# A minibinder against a VOC domain-containing protein from Entotheonella

Target: MSFSTYPKAHIGLQTSDLEAAITFYSRLFGEEPVKTRPGYAKFLLNAPPMNVSLNEHSRVVASPGHFGIQLATTDEVLARKTALEPYYELETEMSVQCCYARQDKFWATDPDGNRWEIFVFHEDVEENDPKYQTVPQAAGVAVQACCGPDA

Starting binder: GSVNVYLYLEDGKYSLAANLQTKKGRQRRIVIKPGSDEEPTEEDFDYVEKFARKALEELEKKGYSKKTADKVIKKLAKKLSKRYDVEVPN

Folding the sequences together gives this model.
Amino acid sequence: MSFSTYPKAHIGLQTSDLEAAITFYSRLFGEEPVKTRPGYAKFLLNAPPMNVSLNEHSRVVASPGHFGIQLATTDEVLARKTALEPYYELETEMSVQCCYARQDKFWATDPDGNRWEIFVFHEDVEENDPKYQTVPQAAGVAVQACCGPDA
Amino acid sequence: GSVNVYLYLEDGKYSLAANLQTKKGRQRRIVIKPGSDEEPTEEDFDYVEKFARKALEELEKKGYSKKTADKVIKKLAKKLSKRYDVEVPN
């Protein structure tokens, strides 16, 4: 690639099996890594503009949060889902209303437990779907957070 | 194929999971619960990896299908349940 989109977000990830992680991220991003070395790989993306590095470690802790790629259209979300579905167990929520927004999304989990939300935002809404409607209370006990596979 | 055994935290408790990936890149996962206040030991990782690899070998020999993968994962879960609390997928 002679031209690139900057700035880029940078995400550094750890994996206990570099080959498995490269396979997952190549499919997730639809691109091959631009650099591969013993114990290391780098993806340099324009859309979205990201620099994602993979470093191999013997013991890995999955991120307690998640990562995401926001796409412009439902067709793009569905195309990514179709490309990944033969290989991975995806969690899909079409036309979901959570976080006071209507969205189409799916979740993919990498070999080391890191979660990726692939989604499109459609519109703000005044009420969430019933399972995401919460009464303001002490956080984290009785209330499910929106916008996550565990919500 | 590949086996990734990783640690994850949920509500401040440690849990293990194993990801099995076939040579053709098909992935299945087993989660070991309940979470513990104590971090898993190297022996825990080695034990889980050992049986996850045997399960992956069986899956690759039989060939991947959802039905075969479900059977292999259920068998692995039953093996691990002799030592750990294990969530068995449907």

All structures and outcomes here were computed, and none was confirmed by experiment.

## The first strand and the helix

The first mutant was p.Val5Gln/p.Tyr6Ile. In the binder's first strand, Val5 grazed target Ser16, while Tyr6 lay against target Ala62, Asp112 and Gly113. The bottom line was far poorer predicted binding, with no reliable docking. Isoleucine probably could not cover the same surface as a flat ring, though either change could have been responsible.

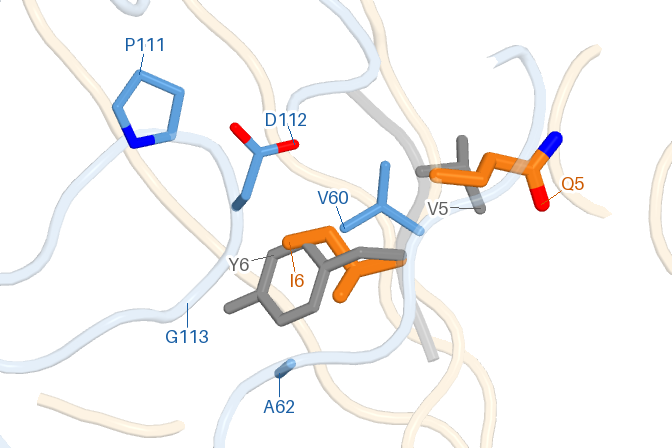
Changes p.Val5Gln/p.Tyr6Ile near target Ala62, Asp112 and Gly113, with old side chains gray, new ones orange and target residues blue. Dashes in these pictures mark polar contacts in a single prediction; the text follows the consensus of the predictions, so the two can differ.

In p.Leu9Phe/p.Glu42Asp, the binder's Leu9 had made no lasting target contact, and its helical Glu42 had formed a salt bridge with target Arg59. Introducing the pair gave tighter predicted binding, and it became the best design so far. The shorter Asp42 kept the bridge, and Phe9 stayed off the target. Binder Asn4 now nestled against target Ser16 and Asp17 and exchanged its packing on target Pro111 for a hydrogen bond to that residue's backbone. This subtle reseating may explain the gain.

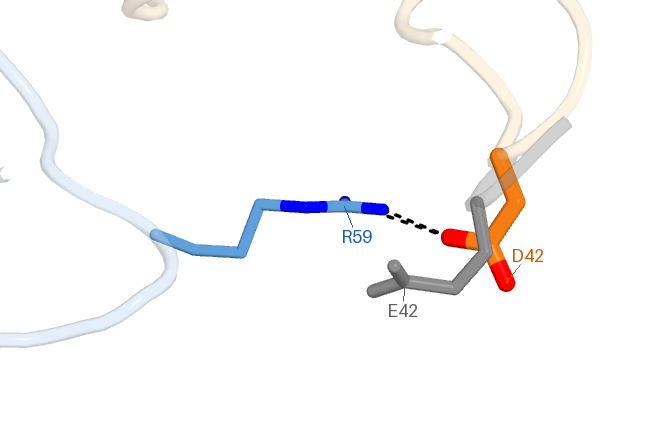
Change p.Glu42Asp beside target Arg59.

## The third strand and its neighbors

Next came p.Gln27Leu/p.Phe45Leu. Binder Gln27 had paired backbones with target Tyr87, rested on Tyr88 and hydrogen-bonded to the Thr109 backbone; binder Phe45 had leaned on target Arg59. With these changes, the modelled grip was far worse, and no convincing complex emerged. Leucine offers neither an amide for hydrogen bonding nor a ring to lie against arginine, and either loss might have mattered.

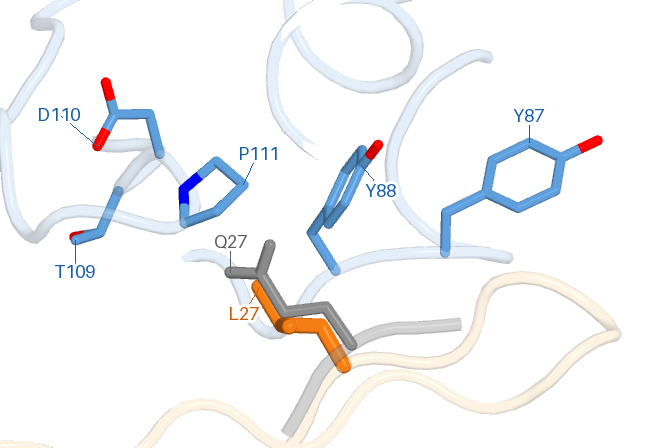
Change p.Gln27Leu near target Tyr87, Tyr88 and Thr109.

Mutant p.Asn4Tyr/p.Glu10Leu altered the first strand. Binder Asn4 had hydrogen-bonded to target Ser16, Asp112 and the Pro111 backbone, whereas binder Glu10 had no stable partner. The result was much poorer predicted binding and an uncertain placement. A bulky ring plausibly did not fit the small polar niche of Asn4.

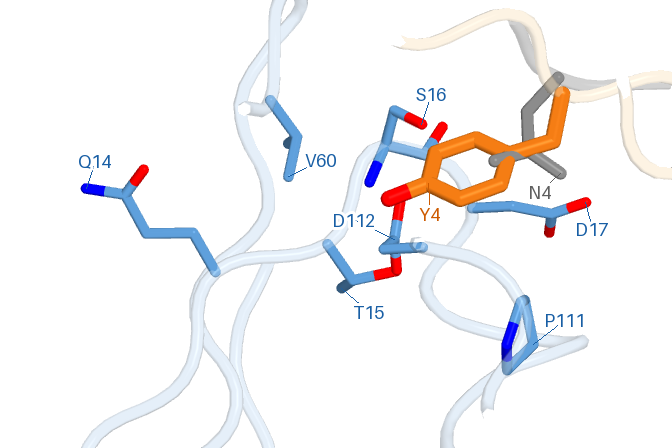
Change p.Asn4Tyr, overlaid on the earlier design's pose, near target Ser16, Pro111 and Asp112.

The charge reversals p.Glu10Arg/p.Arg29Glu involved the same unengaged Glu10 and third-strand Arg29, which had lain on target Thr109 and hydrogen-bonded to the backbones of Thr109 and Asp110. Introducing them made computed binding far looser. Binder Arg10 gained a salt bridge to target Asp150 but approached the like-charged target Arg115. Binder Glu29 only brushed target Thr109, and binder Asn4 reverted to packing on target Pro111. A carboxylate cannot donate hydrogen bonds to backbone carbonyls, which probably contributed.

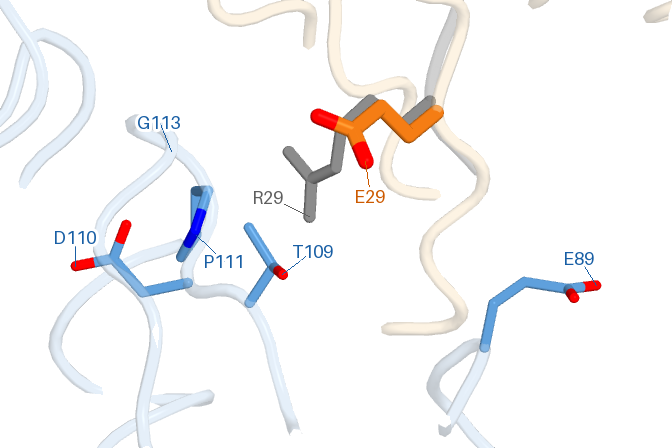
Change p.Arg29Glu near target Glu89, Thr109 and Asp110.

In p.Asn4Glu/p.Arg26Met, the binder gave up Asn4, with its bonds around target Ser16 and Asp112, and Arg26, which had hydrogen-bonded to the target's Pro86 backbone. This mutant was predicted to hold the target far less well and could not be placed with confidence. Glutamate may have been repelled by target Asp17 and Asp112, while methionine lacked arginine's hydrogen-bond donors.

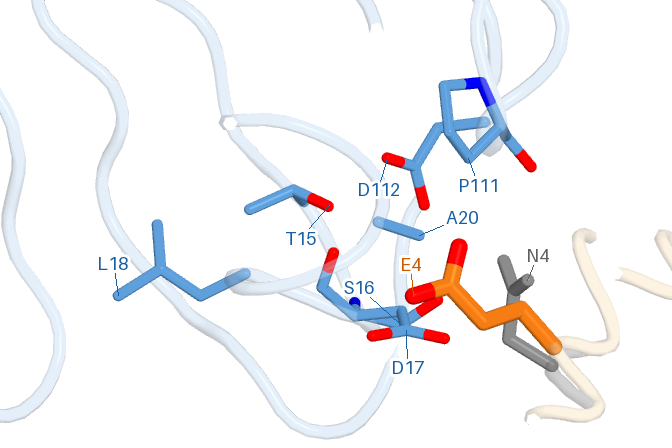
Change p.Asn4Glu, overlaid on the earlier design's pose, near target Ser16, Asp17 and Asp112.

Mutant p.Asp11Phe/p.Arg26Lys/p.Asp42Pro replaced a binder loop residue with no regular contact, the arginine bonded to target Pro86 and the aspartate paired with target Arg59. Predicted binding came out far poorer, without a trustworthy complex. Proline removed the charge needed for the salt bridge and may have disturbed the helix, so lysine could not be judged separately.

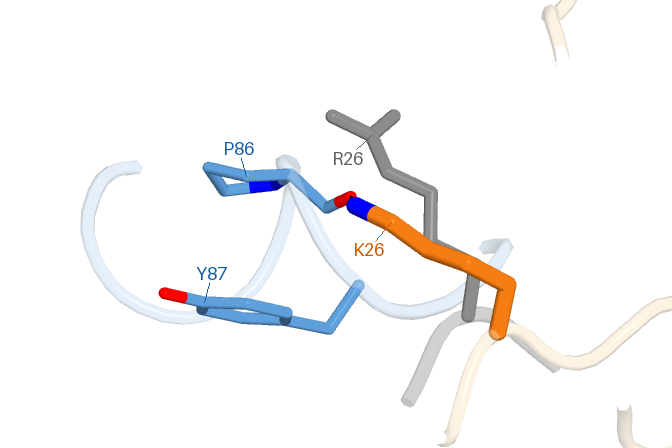
Change p.Arg26Lys beside target Pro86 and Tyr87.

## The target loop from Arg59 to Ala62

The changes p.Leu7Trp/p.Glu10Leu/p.Phe45Gln followed. Binder Leu7 had paired backbones with target Val60 and Ala62 while packing against Val61. Binder Glu10 had been free, and Phe45 had covered target Arg59. Together they gave far looser modelled binding and no dependable docking. Tryptophan may have crowded the backbone pairing, and glutamine removed the ring next to the arginine.

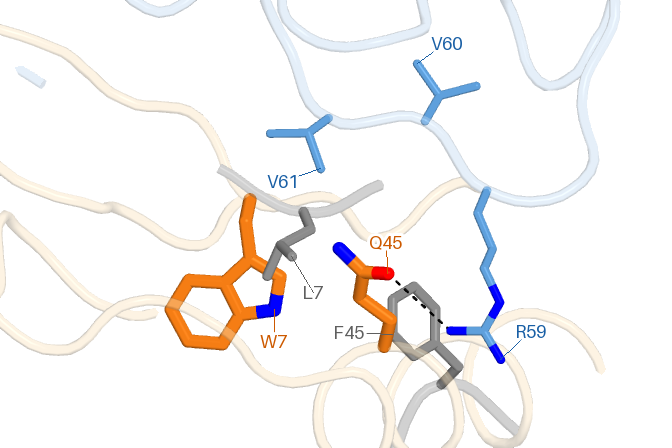
Changes p.Leu7Trp/p.Phe45Gln near target Arg59, Val60 and Val61.

Mutant p.Leu7Val/p.Arg28His shortened that same leucine beside target Val61 and replaced binder Arg28, which had packed and formed a salt bridge with target Glu89. Its predicted grip was much worse, and its position was unresolved. Leucine may be the best-fitting size at position 7, but histidine, short and mostly neutral, was an equally plausible cause.

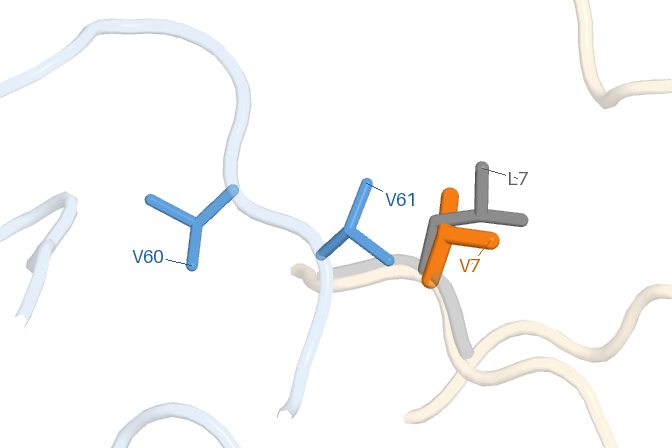
Change p.Leu7Val beside target Val60 and Val61.

## The polar contacts of the strands

In p.Val5Gln/p.Arg28Tyr/p.Arg29Met, the binder lost a valine that skimmed target Ser16 and the arginines engaging target Glu89, Thr109 and Asp110. The outcome was far poorer computed binding, with no credible arrangement of the chains. Removing both positive charges facing this acidic stretch was a likely cause, although Gln5 remained a suspect.

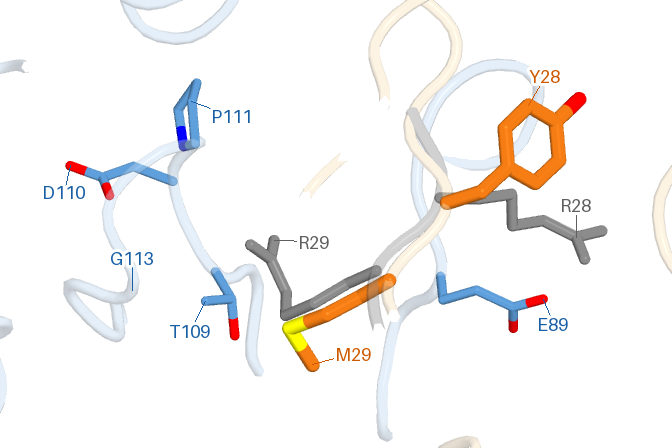
Changes p.Arg28Tyr/p.Arg29Met near target Glu89, Thr109 and Asp110.

Mutant p.Asn4His/p.Lys33Glu changed the binder asparagine bonded to target Ser16, Pro111 and Asp112, along with a loop lysine that had no persistent contact. Once these were introduced, predicted binding became far looser and the docking unreliable. Histidine can form hydrogen bonds, but perhaps not in asparagine's compact geometry. Like tyrosine and glutamate at this position, however, it was never tested alone.

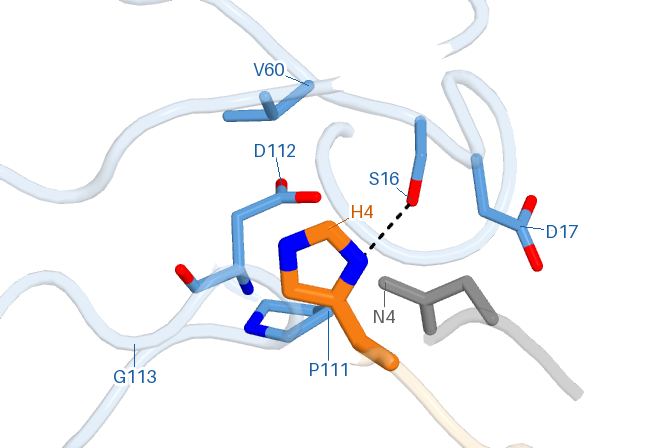
Change p.Asn4His near target Ser16, Pro111 and Asp112.

## Around target Arg59 and Ala62

In p.Ser2Asn/p.Glu10Asn/p.Phe45Trp, binder Ser2 had hydrogen-bonded to target Asp17, Glu10 had been unengaged, and Phe45 had rested on target Arg59. With this combination, the binder was predicted to grip better, and it became the best design so far. Asn2 kept the hydrogen bond, Asn10 found no steady partner, and Trp45 still lay on the arginine. A broader ring may suit that side chain, and removing a negative charge may suit the acidic target, but the contacts did not single out a cause.

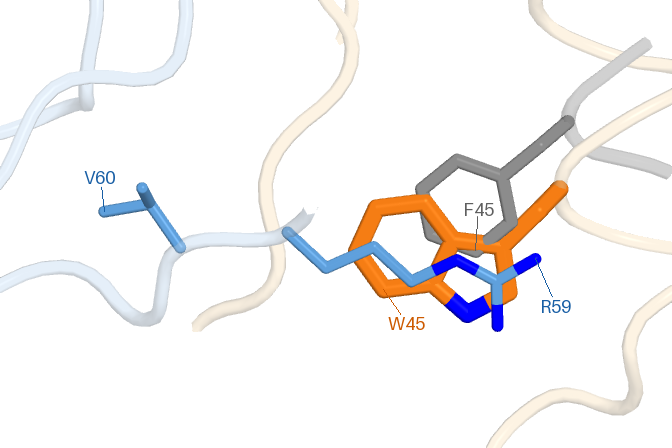
Change p.Phe45Trp beside target Arg59 and Val60.

Next was p.Tyr8Gly/p.Arg28His/p.Glu87Phe. Binder Tyr8 had lightly touched target Ala62, Arg28 had paired with target Glu89, and the binder's loop residue Glu87 had no lasting contact. The net effect was far poorer predicted binding. The binder shifted, none of the new residues engaged the target steadily, and binder Asn4 lost its bond to the target's Pro111 backbone. The missing salt bridge probably mattered, and glycine may also have loosened the first strand.

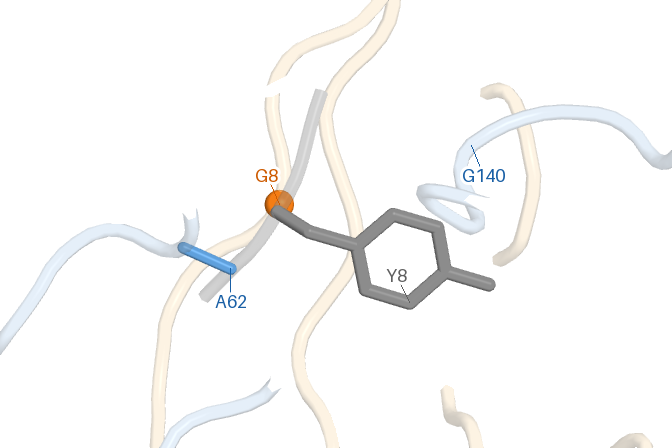
Change p.Tyr8Gly near target Ala62 and Gly140.

Mutant p.Gly35Glu/p.Asp42Glu/p.Trp45Phe altered a binder loop glycine with no stable contact and returned both partners of target Arg59 to their starting identities. Introducing it gave far looser predicted binding, with no well-defined complex. Because Glu42 and Phe45 had contacted Arg59 in the starting design, the loop may have needed glycine's flexibility, though the reversions could also have contributed.

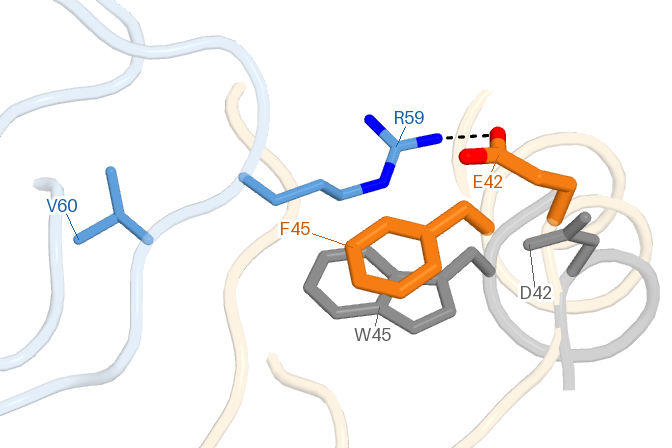
Changes p.Asp42Glu/p.Trp45Phe beside target Arg59 and Val60.

## The second strand and the following loop

In p.Ala17Gly/p.Lys24Asp, binder Ala17 had made no sustained contact, while the backbone of binder Lys24 had hydrogen-bonded to target Arg27. With these changes, the modelled grip improved, giving a new best design so far. Gly17 stayed off the target, and Asp24 only grazed target Arg27. Elsewhere, binder Tyr8 gained packing against target Asp150, and binder Tyr6 lost a contact with target Pro111. Aspartate might be more comfortable than lysine near an arginine, but the contacts offered no clear explanation.

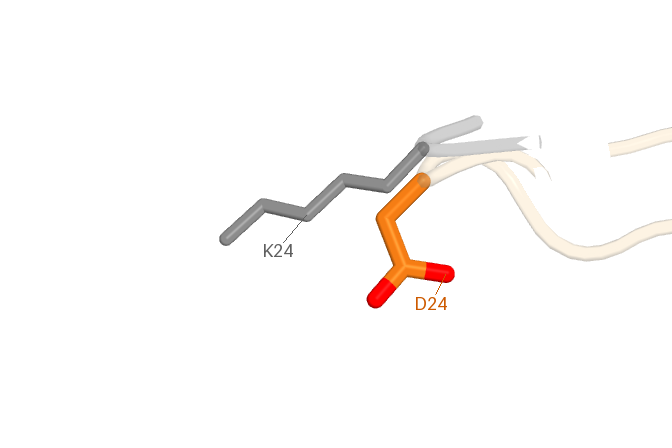
Change p.Lys24Asp, with no target residue close enough to be drawn.

## The whole interface

The best design overall carried p.Ser2Asn/p.Leu9Phe/p.Glu10Asn/p.Ala17Gly/p.Lys24Asp/p.Glu42Asp/p.Phe45Trp. It was predicted to bind far better than the starting binder, with a confidently modelled interface.

Final binder: GNVNVYLYFNDGKYSLGANLQTKDGRQRRIVIKPGSDEEPTDEDWDYVEKFARKALEELEKKGYSKKTADKVIKKLAKKLSKRYDVEVPN

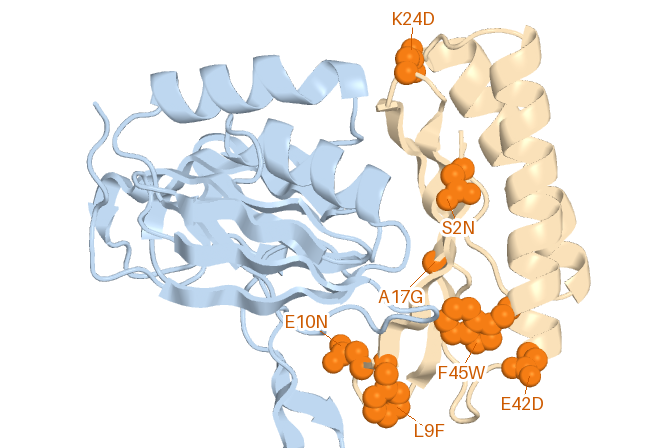
The final complex, with the target pale blue, the binder pale orange and side chains that differ from the start shown as orange spheres.

The predictions favored a binder whose first and third strands paired with the target's backbone, at Val60 and Ala62 and at Tyr87 respectively. In the first strand, they favored small polar side chains at positions 2 and 4, facing target Ser16, Asp17 and Asp112. They also favored Tyr6 over target Gly113, Leu7 against target Val61, and Tyr8 against target Ala62, Pro64, Asp150 and Ala151.

In the third strand, the preferred side chains were long hydrogen-bond donors: Arg26 for target Pro86, Gln27 and Arg29 for target Thr109, and Arg28 for the charge of target Glu89. In the helix, the preferred partners for target Arg59 were an acid at position 42 and an aromatic ring at 45, with aspartate and tryptophan in the best design.

Since every mutant combined changes, these preferences remained inferences. The predictions argued against bulk or negative charge at binder position 4, resizing Leu7, replacing the third strand's donors, putting proline at 42 or placing a nonaromatic residue at 45. The predicted gains came from mutants that preserved the chemistry of the central contacts while varying their surroundings.